Substitutions in an antibody Fv designed against an Alteromonadales glutaredoxin

The starting design was an antibody Fv that sat on an acidic face of a glutaredoxin from Alteromonadales, meeting it through CDR-H2, CDR-H3 and CDR-L1. All structures and binding effects described here were computed predictions, presumably reasonable but never measured.

Target sequence: MDIMSEIEEHINNNAVIIFMKGTPEQPRCGFSATAVKALIACGETFSFIDILANPEIRAALPAYGDWPTFPQVWANGELIGGGDIVNELNQSGELKEIILEALKSAQIKNVLVDPAQIKQ

Starting design: VH: DVQLVESGGGLVQPGGSRKLSCAASGFTFSNYGMHWVRQAPEKGLEWVAYIRHVLAKKYYADTVKGRFTISRDNPKNTLFLQMTSLRSEDTAMYYCARKERHRKYSIDILDVWGAGTTVTVSS VL: DIQLTQSPASLAVSLGQRVTISCRASESVGRYGRYYLQWYQQKPGQPPKLLIYAASNLESGVPARFSGSGSGTDFSLNIHPVEEDDIAMYFCQQHLKYPLTFGGGTKLEIK

A model of the two together, with the target as the first chain:
């Protein structure tokens, strides 16, 4: 399976997913820490991929999403933004609405999601 | 310089066929989704087709579905629109346009357009 | 499909005046905390050029006399003060879902 297909599967099969440096428990850069902290504060489930542990995804995701930096937060197949955008949405209360809408759409498609998952 | 140049337009009879080309330069063509948008004389803009940069997924307006085929040749930096069963209502200026994801809001926009090529369907 | 209805179809104003162009969507273009509504300017003999993205945000290099507003289904492009360079067609466009759709356009002239 080519890397673009693998990335698309991750994005389509997870209602909310963050591609970040490090893990939610041990973020490895400030932008990733800010973004994941915002997601945790919403109190809903999300998935993650540590791009430091997944170098092929790290290399390809910027072209896939037309977005040059990490973290990248995706909801219901759509790129929500990086650390700065996600933080602004959290501060306004809009991030939780986005997450809940994504989870609702996943339930309609019979996709199961869990609180903060560790994937490698 | 980022540039899109359409070609292949001209006069064609109803029921005929025509293939439009869009030559891209100044950017990594394979990283960008591409659109065709048309504009009839003194009329509004009508989206025609879209091809993603990944996995080659294609989308069409209902008015052209089954008659037009969008495709791309990434090694040649070229976008195509194969048109068949042409009708008088297909008469328009055809633009190719680059999809860009805007950095501030992650919103898709059409940031680069070609100058267009005219297709005239007339008996 | 999401239909976009623009008004007026055309108008002529004096230099320095304010112009407001309306765009109404047949259903909301808001999702994921943003509005998928753009405004394009098309000067005579040229392809469209992006002015406003996400309803209210100015594209880089666009003069501050342009502004966008609105939410849900009702959006406006405002030009104040109008200058000679603003003679053009203006189109709203939604990118929430396919098919992409454009408003019918508004022709701005200076009297």
């Amino acid at each position: 399976m080519d890397i673009m297909s693998e990335i698309e599967e991750h994005i389509n099969n997870n209602a909310v997913i963050i591609f970040m440096k490090g893990t939610p428990e041990q973020p490895r850069c400030g932008f990733s820490a800010t973004a994941v902290k915002a997601l945790i504060a919403c109190g809903e489930t999300f998935s993650f991929i540590d791009i430091l542990a997944n170098p092929e995804i790290r290399a390809a995701l910027p072209a896939y999403g037309d977005w040059p930096t990490f973290p990248q937060v995706w909801a219901n197949g759509e790129l929500i933004g990086g650390g700065d955008i996600v933080n602004e949405l959290n501060q306004s209360g809009e991030l939780k609405e986005i997450i809940l809408e994504a989870l609702k759409s996943a339930q309609i498609k019979n996709v199961l999601v869990d609180p903060a998952q560790i994937k490698q | 310089d980022v540039q899109l140049v359409e070609s292949g337009g001209g006069l064609v009879q109803p029921g005929g066929s025509r293939k439009l080309s869009c030559a891209a330069s100044g950017f990594t063509f394979s990283n960008y989704g591409m659109h065709w948008v048309r504009q009839a004389p003194e009329k509004g803009l009508e989206w025609v087709a879209y091809i993603r940069h990944v996995l080659a997924k294609k989308y069409y307006a209902d008015t052209v579905k089954g008659r037009f085929t969008i495709s791309r040749d990434n090694p040649k930096n070229t976008l195509f629109l194969q048109m068949t069963s042409l009708r008088s209502e297909d008469t328009a200026m055809y633009y190719c346009a680059r999809k860009e994801r805007h950095r501030k809001y992650s919103i898709d926009i059409l940031d680069v357009w070609g100058a267009g090529t005219t297709v005239t369907v007339s008996s | 499909d999401i239909q976009l209805t623009q008004s007026p179809a055309s108008l002529a104003v004096s230099l320095g005046q304010r112009v407001t162009i309306s765009c109404r969507a047949s259903e909301s273009v808001g999702r994921y905390g943003r509005y998928y509504l753009q405004w394009y300017q098309q000067k005579p003999g040229q392809p469209p050029k992006l002015l406003i993205y996400a309803a209210s945000n100015l594209e880089s290099g666009v003069p501050a006399r342009f502004s966008g507003s609105g939410s849900g289904t009702d959006f406006s492009l405002n030009i104040h003060p109008v200058e000679e360079d603003d003679i053009a067609m203006y189109f709203c466009q939604q990118h929430l879902k396919y098919p992409l759709t454009f408003g019918g356009g508004t022709k701005l002239e200076i009297k």

Numbering is sequential along each chain; binder residues are marked VH or VL, and unmarked residues belong to the target. CDR-H2 lay against two helices, with VH Arg52 and VH Lys57 forming salt bridges to Glu8 and VH Val54 resting on Met4 and Tyr64. CDR-H3 covered the stretch from Gly65 to Pro68 and reached the strand at Leu79. CDR-L1 spanned Glu78, Ile80, Ile98 and Glu101. This design was the first baseline, and each candidate was built on and compared with the baseline, meaning the best design so far.

The first candidate carried VH R103E in CDR-H3. The arginine had formed a salt bridge with Asp66, hydrogen-bonded to its backbone and leaned on Trp67 and Pro68. With this substitution, the Fv was predicted to bind much less readily. No reliable pose emerged, plausibly because glutamate would be repelled by Asp66.

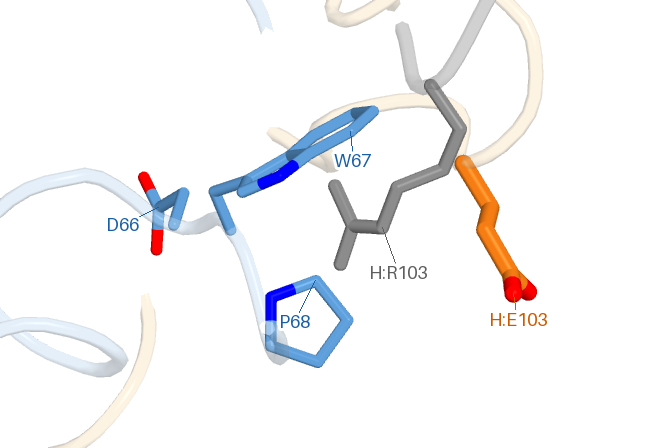
VH R103E, with the old side chain in gray, the new one in orange and target residues Asp66, Trp67 and Pro68 in blue. Throughout, dashed lines are the polar contacts of just the one model drawn; the description keeps to bonds found in a majority of the models.

The next combined VH Y32D, VH L55I and VL Y32F. VH Tyr32 had made no consistent contact, VH Leu55 had touched Ser5 and Glu8, and VL Tyr32 had rested on Glu78, Ile80 and Ile98. Together, the substitutions were expected to strongly disfavor complex formation. The complex could not be modelled with confidence, and the loss could not be assigned to any one change.

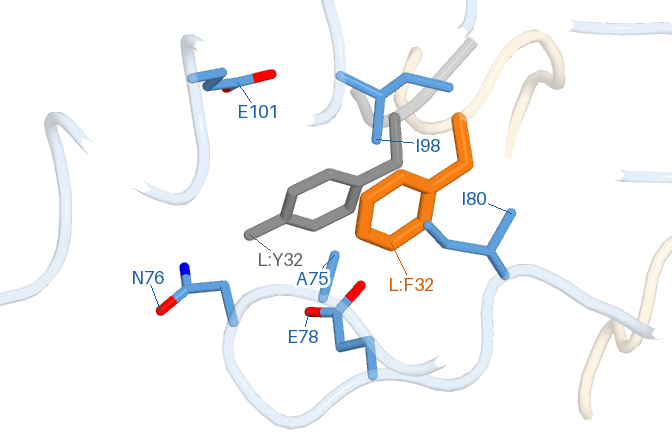
VL Y32F near Glu78, Ile80, Ile98 and Glu101.

VH S106N replaced a CDR-H3 serine that touched Trp67 and hydrogen-bonded to the Leu79 backbone. Relative to the baseline, it raised predicted affinity and was carried forward. Asparagine kept both contacts, packed against Leu79 and added a hydrogen bond to the Ile80 backbone, suggesting that the longer amide better matched the strand's exposed peptide groups. Nearby, VL Arg31 and VL Tyr32 gained polar bonds to Glu78 and VL Arg34 reached Ile85, while VH Arg101 and VH Arg103 gave up some packing, including that on Trp67.

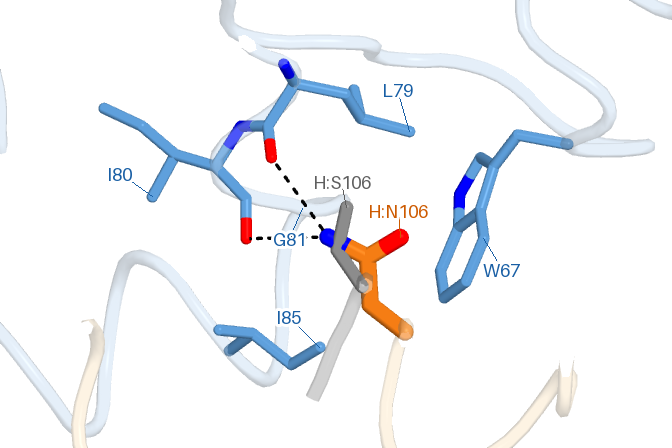
VH S106N beside Trp67, Leu79 and Ile80.

VL Y32L exchanged the CDR-L1 tyrosine that now hydrogen-bonded to Glu78 and covered Ile80 and Ile98. For modelled binding, it was highly detrimental. Leucine retained only Ile98, and VL Arg34 lost Ile85. A shorter aliphatic side chain apparently could not span strand and helix as the ring had.

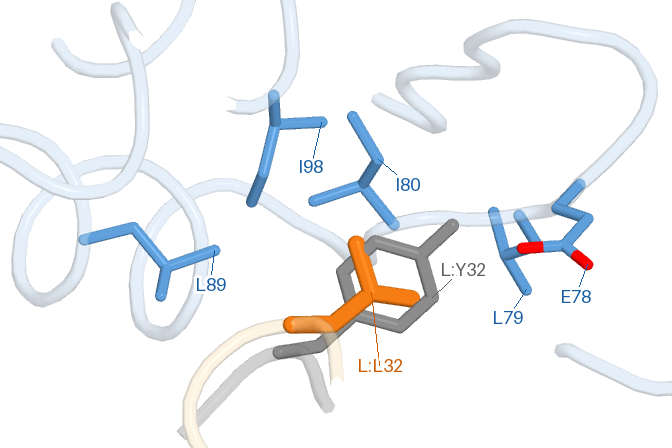
VL Y32L among Glu78, Ile80, Leu89 and Ile98.

VL Y32I put a beta-branched residue in place of the same tyrosine over Glu78, Ile80 and Ile98. The resulting Fv was predicted to bind far less readily. It had no dependable pose, but the outcome again suggested that hydrophobicity alone was insufficient here.

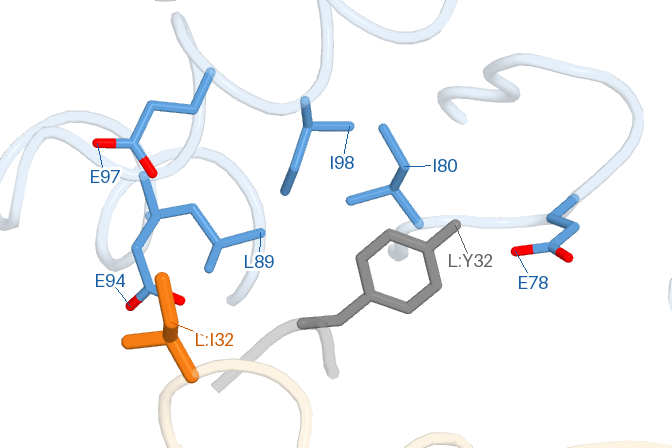
VL Y32I laid onto the baseline pose, with Glu78, Ile80, Leu89 and Ile98.

VH R103F replaced an arginine whose only contact in this baseline was with Pro68. The substitution was computed to disfavor complex formation. Phenylalanine touched Trp67, Pro68 and Thr69, so lost packing did not explain the result. Removing a positive charge near Asp66 may have, in keeping with the larger penalty for glutamate.

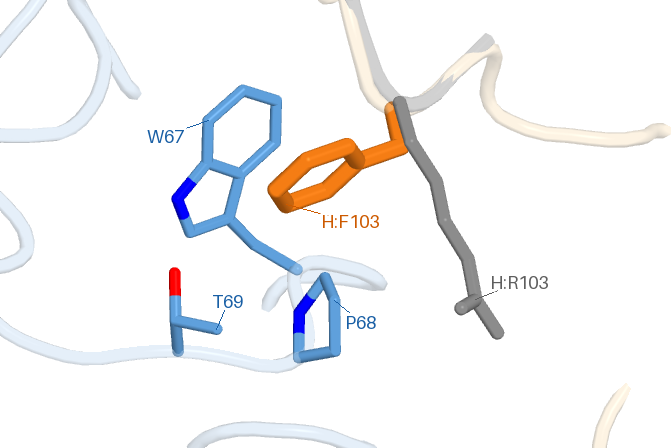
VH R103F beside Trp67, Pro68 and Thr69.

VH R101G removed a CDR-H3 side chain that hydrogen-bonded to the Gly65 backbone and lay against Asp66. Compared with the baseline, it lowered predicted affinity. Glycine only grazed Asp66. VH Arg103 lost Pro68, VH Leu55 lost Ser5 and VH Asn106 lost its bond to Leu79, although contacts were gained elsewhere in CDR-H2 and CDR-L1. The arginine probably helped seat CDR-H3, which a flexible glycine would do poorly.

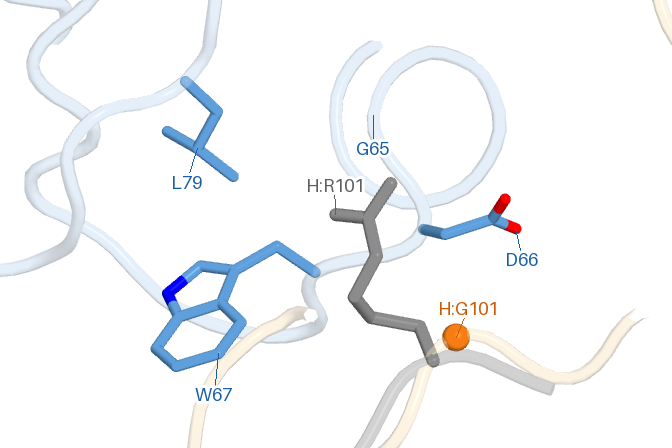
VH R101G with Gly65, Asp66, Trp67 and Leu79.

VH R101K, VH R103T and VL R31L were then made together. The two VH arginines had contacted Gly65, Asp66 and Pro68, and VL Arg31 had formed salt bridges with Glu78 and Glu101. For predicted binding, the set was severely detrimental. No trustworthy pose was obtained. Reduced positive charge against an acidic surface was a possible cause, though the individual effects were unresolved.

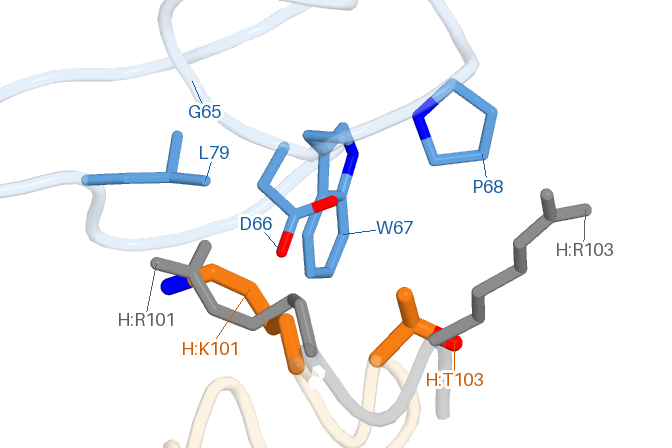
VH R101K and VH R103T around Gly65, Asp66, Trp67 and Pro68.

VH K99R altered a CDR-H3 lysine that formed a salt bridge with Asp66 in this baseline. So modified, the Fv was expected to bind less readily. Arginine kept the salt bridge, leaving the decline unexplained by the contacts.

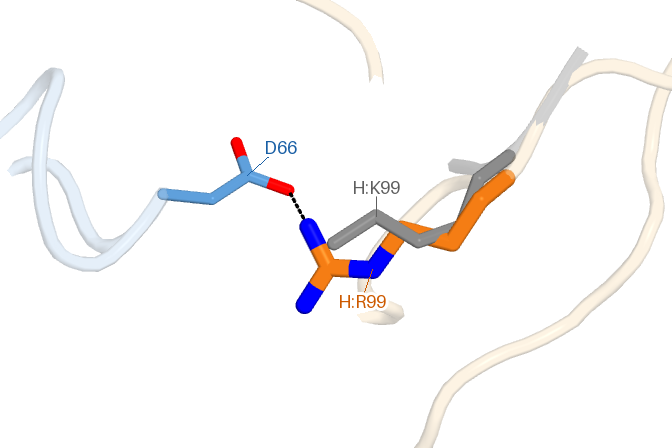
VH K99R beside Asp66.

VL G30R added a side chain at a CDR-L1 position that had lacked any stable target contact. It was predicted to favor complex formation and joined VH S106N in the baseline. The arginine formed a salt bridge with Glu94, and VL Tyr32 regained packing on Glu78. The long cationic side chain seemed to extend the interface to an acidic helix residue beyond the reach of glycine.

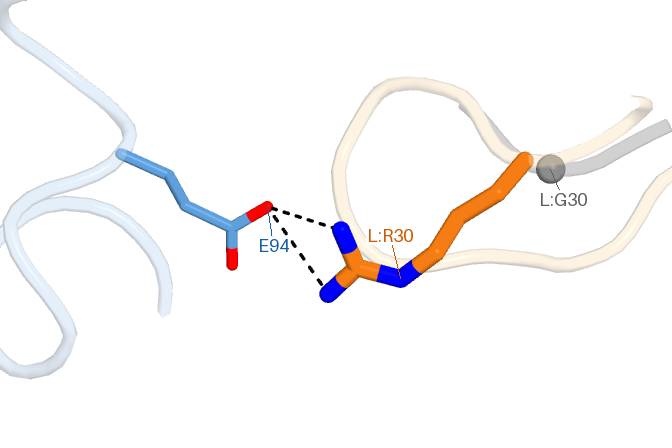
VL G30R beside Glu94.

VL Y32T placed a small polar residue where tyrosine bonded to Glu78 and lay across it, Ile80 and Ile98. Against the new baseline, computed affinity fell sharply. Threonine reached only Ile98, while VL Arg31 lost Glu101 and VH Leu55 lost Ser5. Like leucine, it was probably too short to cover the patch.

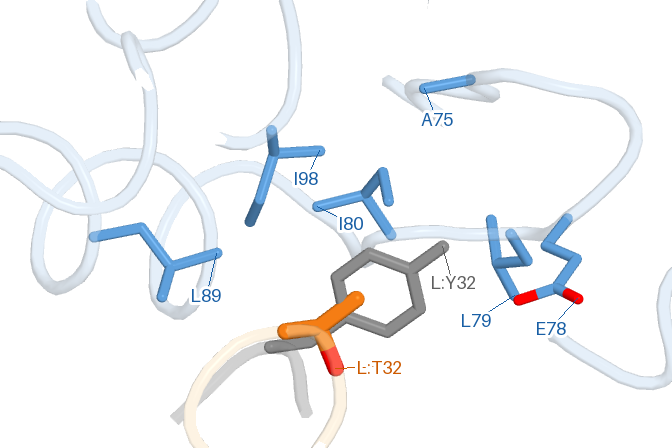
VL Y32T among Glu78, Ile80, Leu89 and Ile98.

Another candidate combined VH Y105D, VL R31L and VL Y32I. VH Tyr105 had only brushed Ile85, VL Arg31 had paired with Glu78 and Glu101, and VL Tyr32 had covered Glu78, Ile80 and Ile98. The combination was strongly detrimental to modelled binding, and its placement was uncertain. VL Y32I had already fared badly alone, and the more negative charge may have added to the cost.

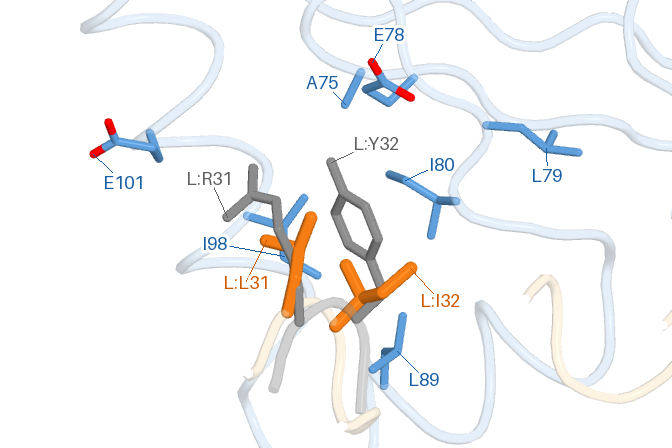
VL Y32I and VL R31L near Glu78, Ile80, Ile98 and Glu101.

VH N106T, VL R30Y and VL Y32M changed, respectively, the asparagine bonded to the Leu79 and Ile80 backbone, the arginine paired with Glu94 and the ring over Ile80 and Ile98. This Fv was predicted to bind much less readily. It adopted no convincing pose. Each substitution removed a group used at the interface, so any could have contributed.

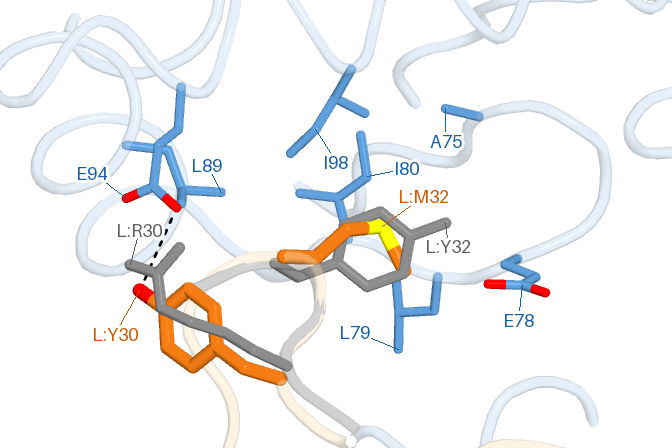
VL Y32M and VL R30Y near Glu78, Ile80, Glu94 and Ile98.

VH K57H, VL R31K and VL Y32F followed as a set. VH Lys57 by now had no persistent contact, VL Arg31 paired with Glu78 and Glu101, and VL Tyr32 hydrogen-bonded to Glu78 while covering its usual patch. The set was computed to favor complex formation, and all three entered the baseline. VH His57 packed against and hydrogen-bonded to Glu8, and VH Arg52 gained a bond to the Tyr64 backbone. VL Lys31 kept only the Glu78 salt bridge, while VL Phe32 still covered Glu78, Ile80 and Ile98. No single substitution could be credited, but the ring appeared to matter more than its hydroxyl, and the earlier loss with VL Y32F may have come from the accompanying changes.

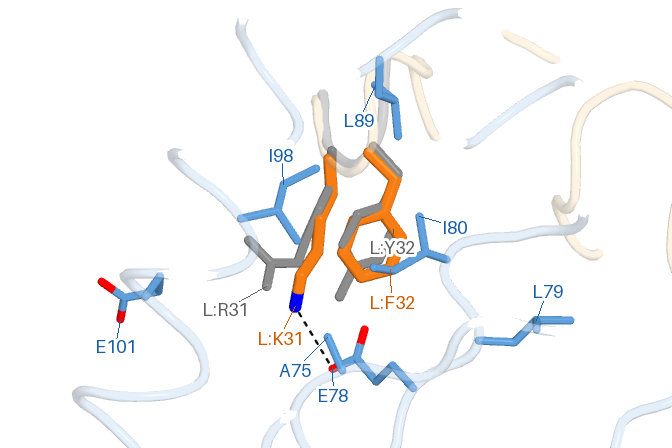
VL Y32F and VL R31K near Glu78, Ile80, Ile98 and Glu101.

VL G33S replaced a CDR-L1 glycine in glancing contact with Leu89 and Glu94. Relative to the baseline, it lowered predicted affinity. Serine gained a hydrogen bond to Glu94, so the contacts did not account for this; the loop may have preferred the backbone freedom of glycine.

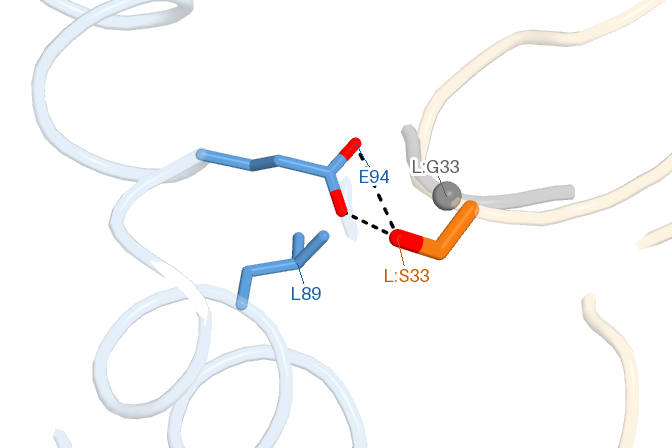
VL G33S beside Leu89 and Glu94.

VH N106G removed the side chain that packed against Trp67 and Leu79 and bonded to the Leu79 and Ile80 backbone. For computed binding, it was detrimental. Glycine scarcely reached Trp67, and VL Arg34 traded a salt bridge with Glu88 for a bond to the Ile80 backbone. Such rearrangements apparently did not make up for the missing amide.

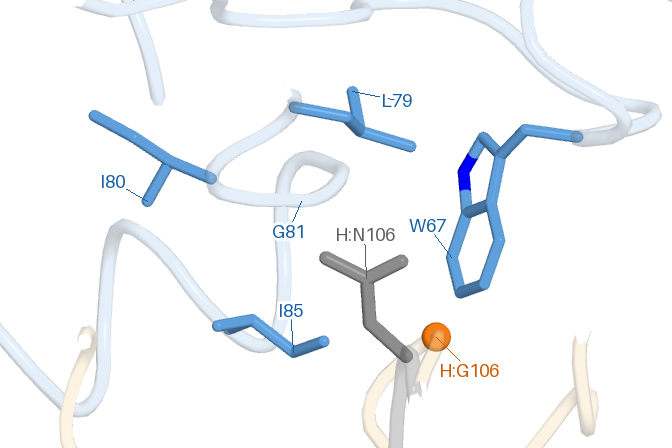
VH N106G beside Trp67, Leu79 and Ile80.

VH N106L, VL R30H and VL K31Y replaced the same asparagine and the residues paired with Glu94 and Glu78. With these substitutions, the Fv was expected to bind far less readily. VH Leu106 still touched Trp67 and Leu79 but made no hydrogen bonds, VL His30 only skimmed Glu94, and VL Tyr31 had no lasting contact. The salt bridges from VH Arg52 to Glu8 and VL Arg34 to Glu88 also disappeared. The combined loss of polar contacts was the likely cause.

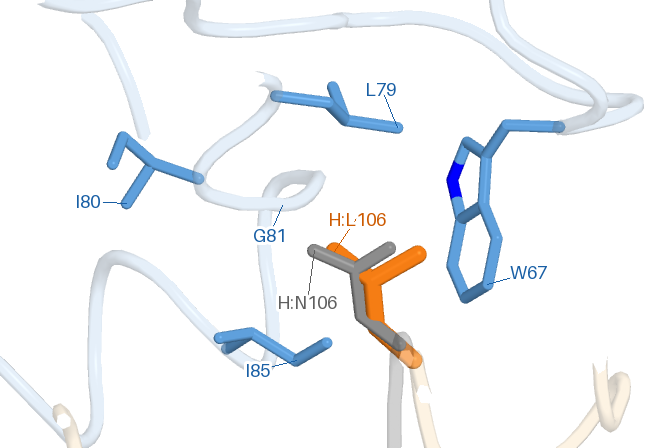
VH N106L beside Trp67, Leu79 and Ile80.

The best design overall carried VH K57H, VH S106N, VL G30R, VL R31K and VL Y32F. Its interface was modelled with confidence, and it was predicted to bind far better than the starting design.

Final design: VH: DVQLVESGGGLVQPGGSRKLSCAASGFTFSNYGMHWVRQAPEKGLEWVAYIRHVLAHKYYADTVKGRFTISRDNPKNTLFLQMTSLRSEDTAMYYCARKERHRKYNIDILDVWGAGTTVTVSS VL: DIQLTQSPASLAVSLGQRVTISCRASESVRKFGRYYLQWYQQKPGQPPKLLIYAASNLESGVPARFSGSGSGTDFSLNIHPVEEDDIAMYFCQQHLKYPLTFGGGTKLEIK

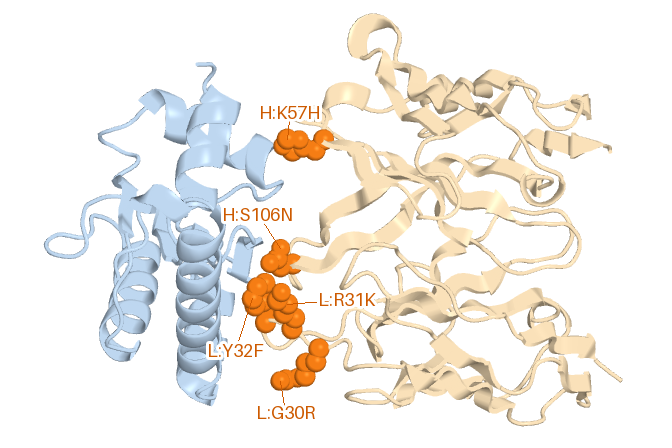
The final complex, with the target in pale blue, the binder in pale orange and side chains that differ from the start as orange spheres.

For this target, the predictions favored an aromatic ring at VL 32 over Glu78, Ile80 and Ile98, and an asparagine at VH 106 to hydrogen-bond with the Leu79 and Ile80 backbone. Around these they favored positive charge: arginine at VL 30 for Glu94, a basic residue at VL 31 for Glu78, and VH Lys99, VH Arg101 and VH Arg103 around the Asp66 loop. The best model also paired VL Arg34 with Glu88, held Glu8 with VH Arg52 and VH His57, and covered Met4 with VH Val54 and VH Leu55, although these positions were never varied alone. The predictions argued against an acidic residue at VH 103, nonaromatic residues at VL 32 and glycine at VH 101 or VH 106. They also disfavored arginine at VH 99, phenylalanine at VH 103 and serine at VL 33, even though each kept or added contacts.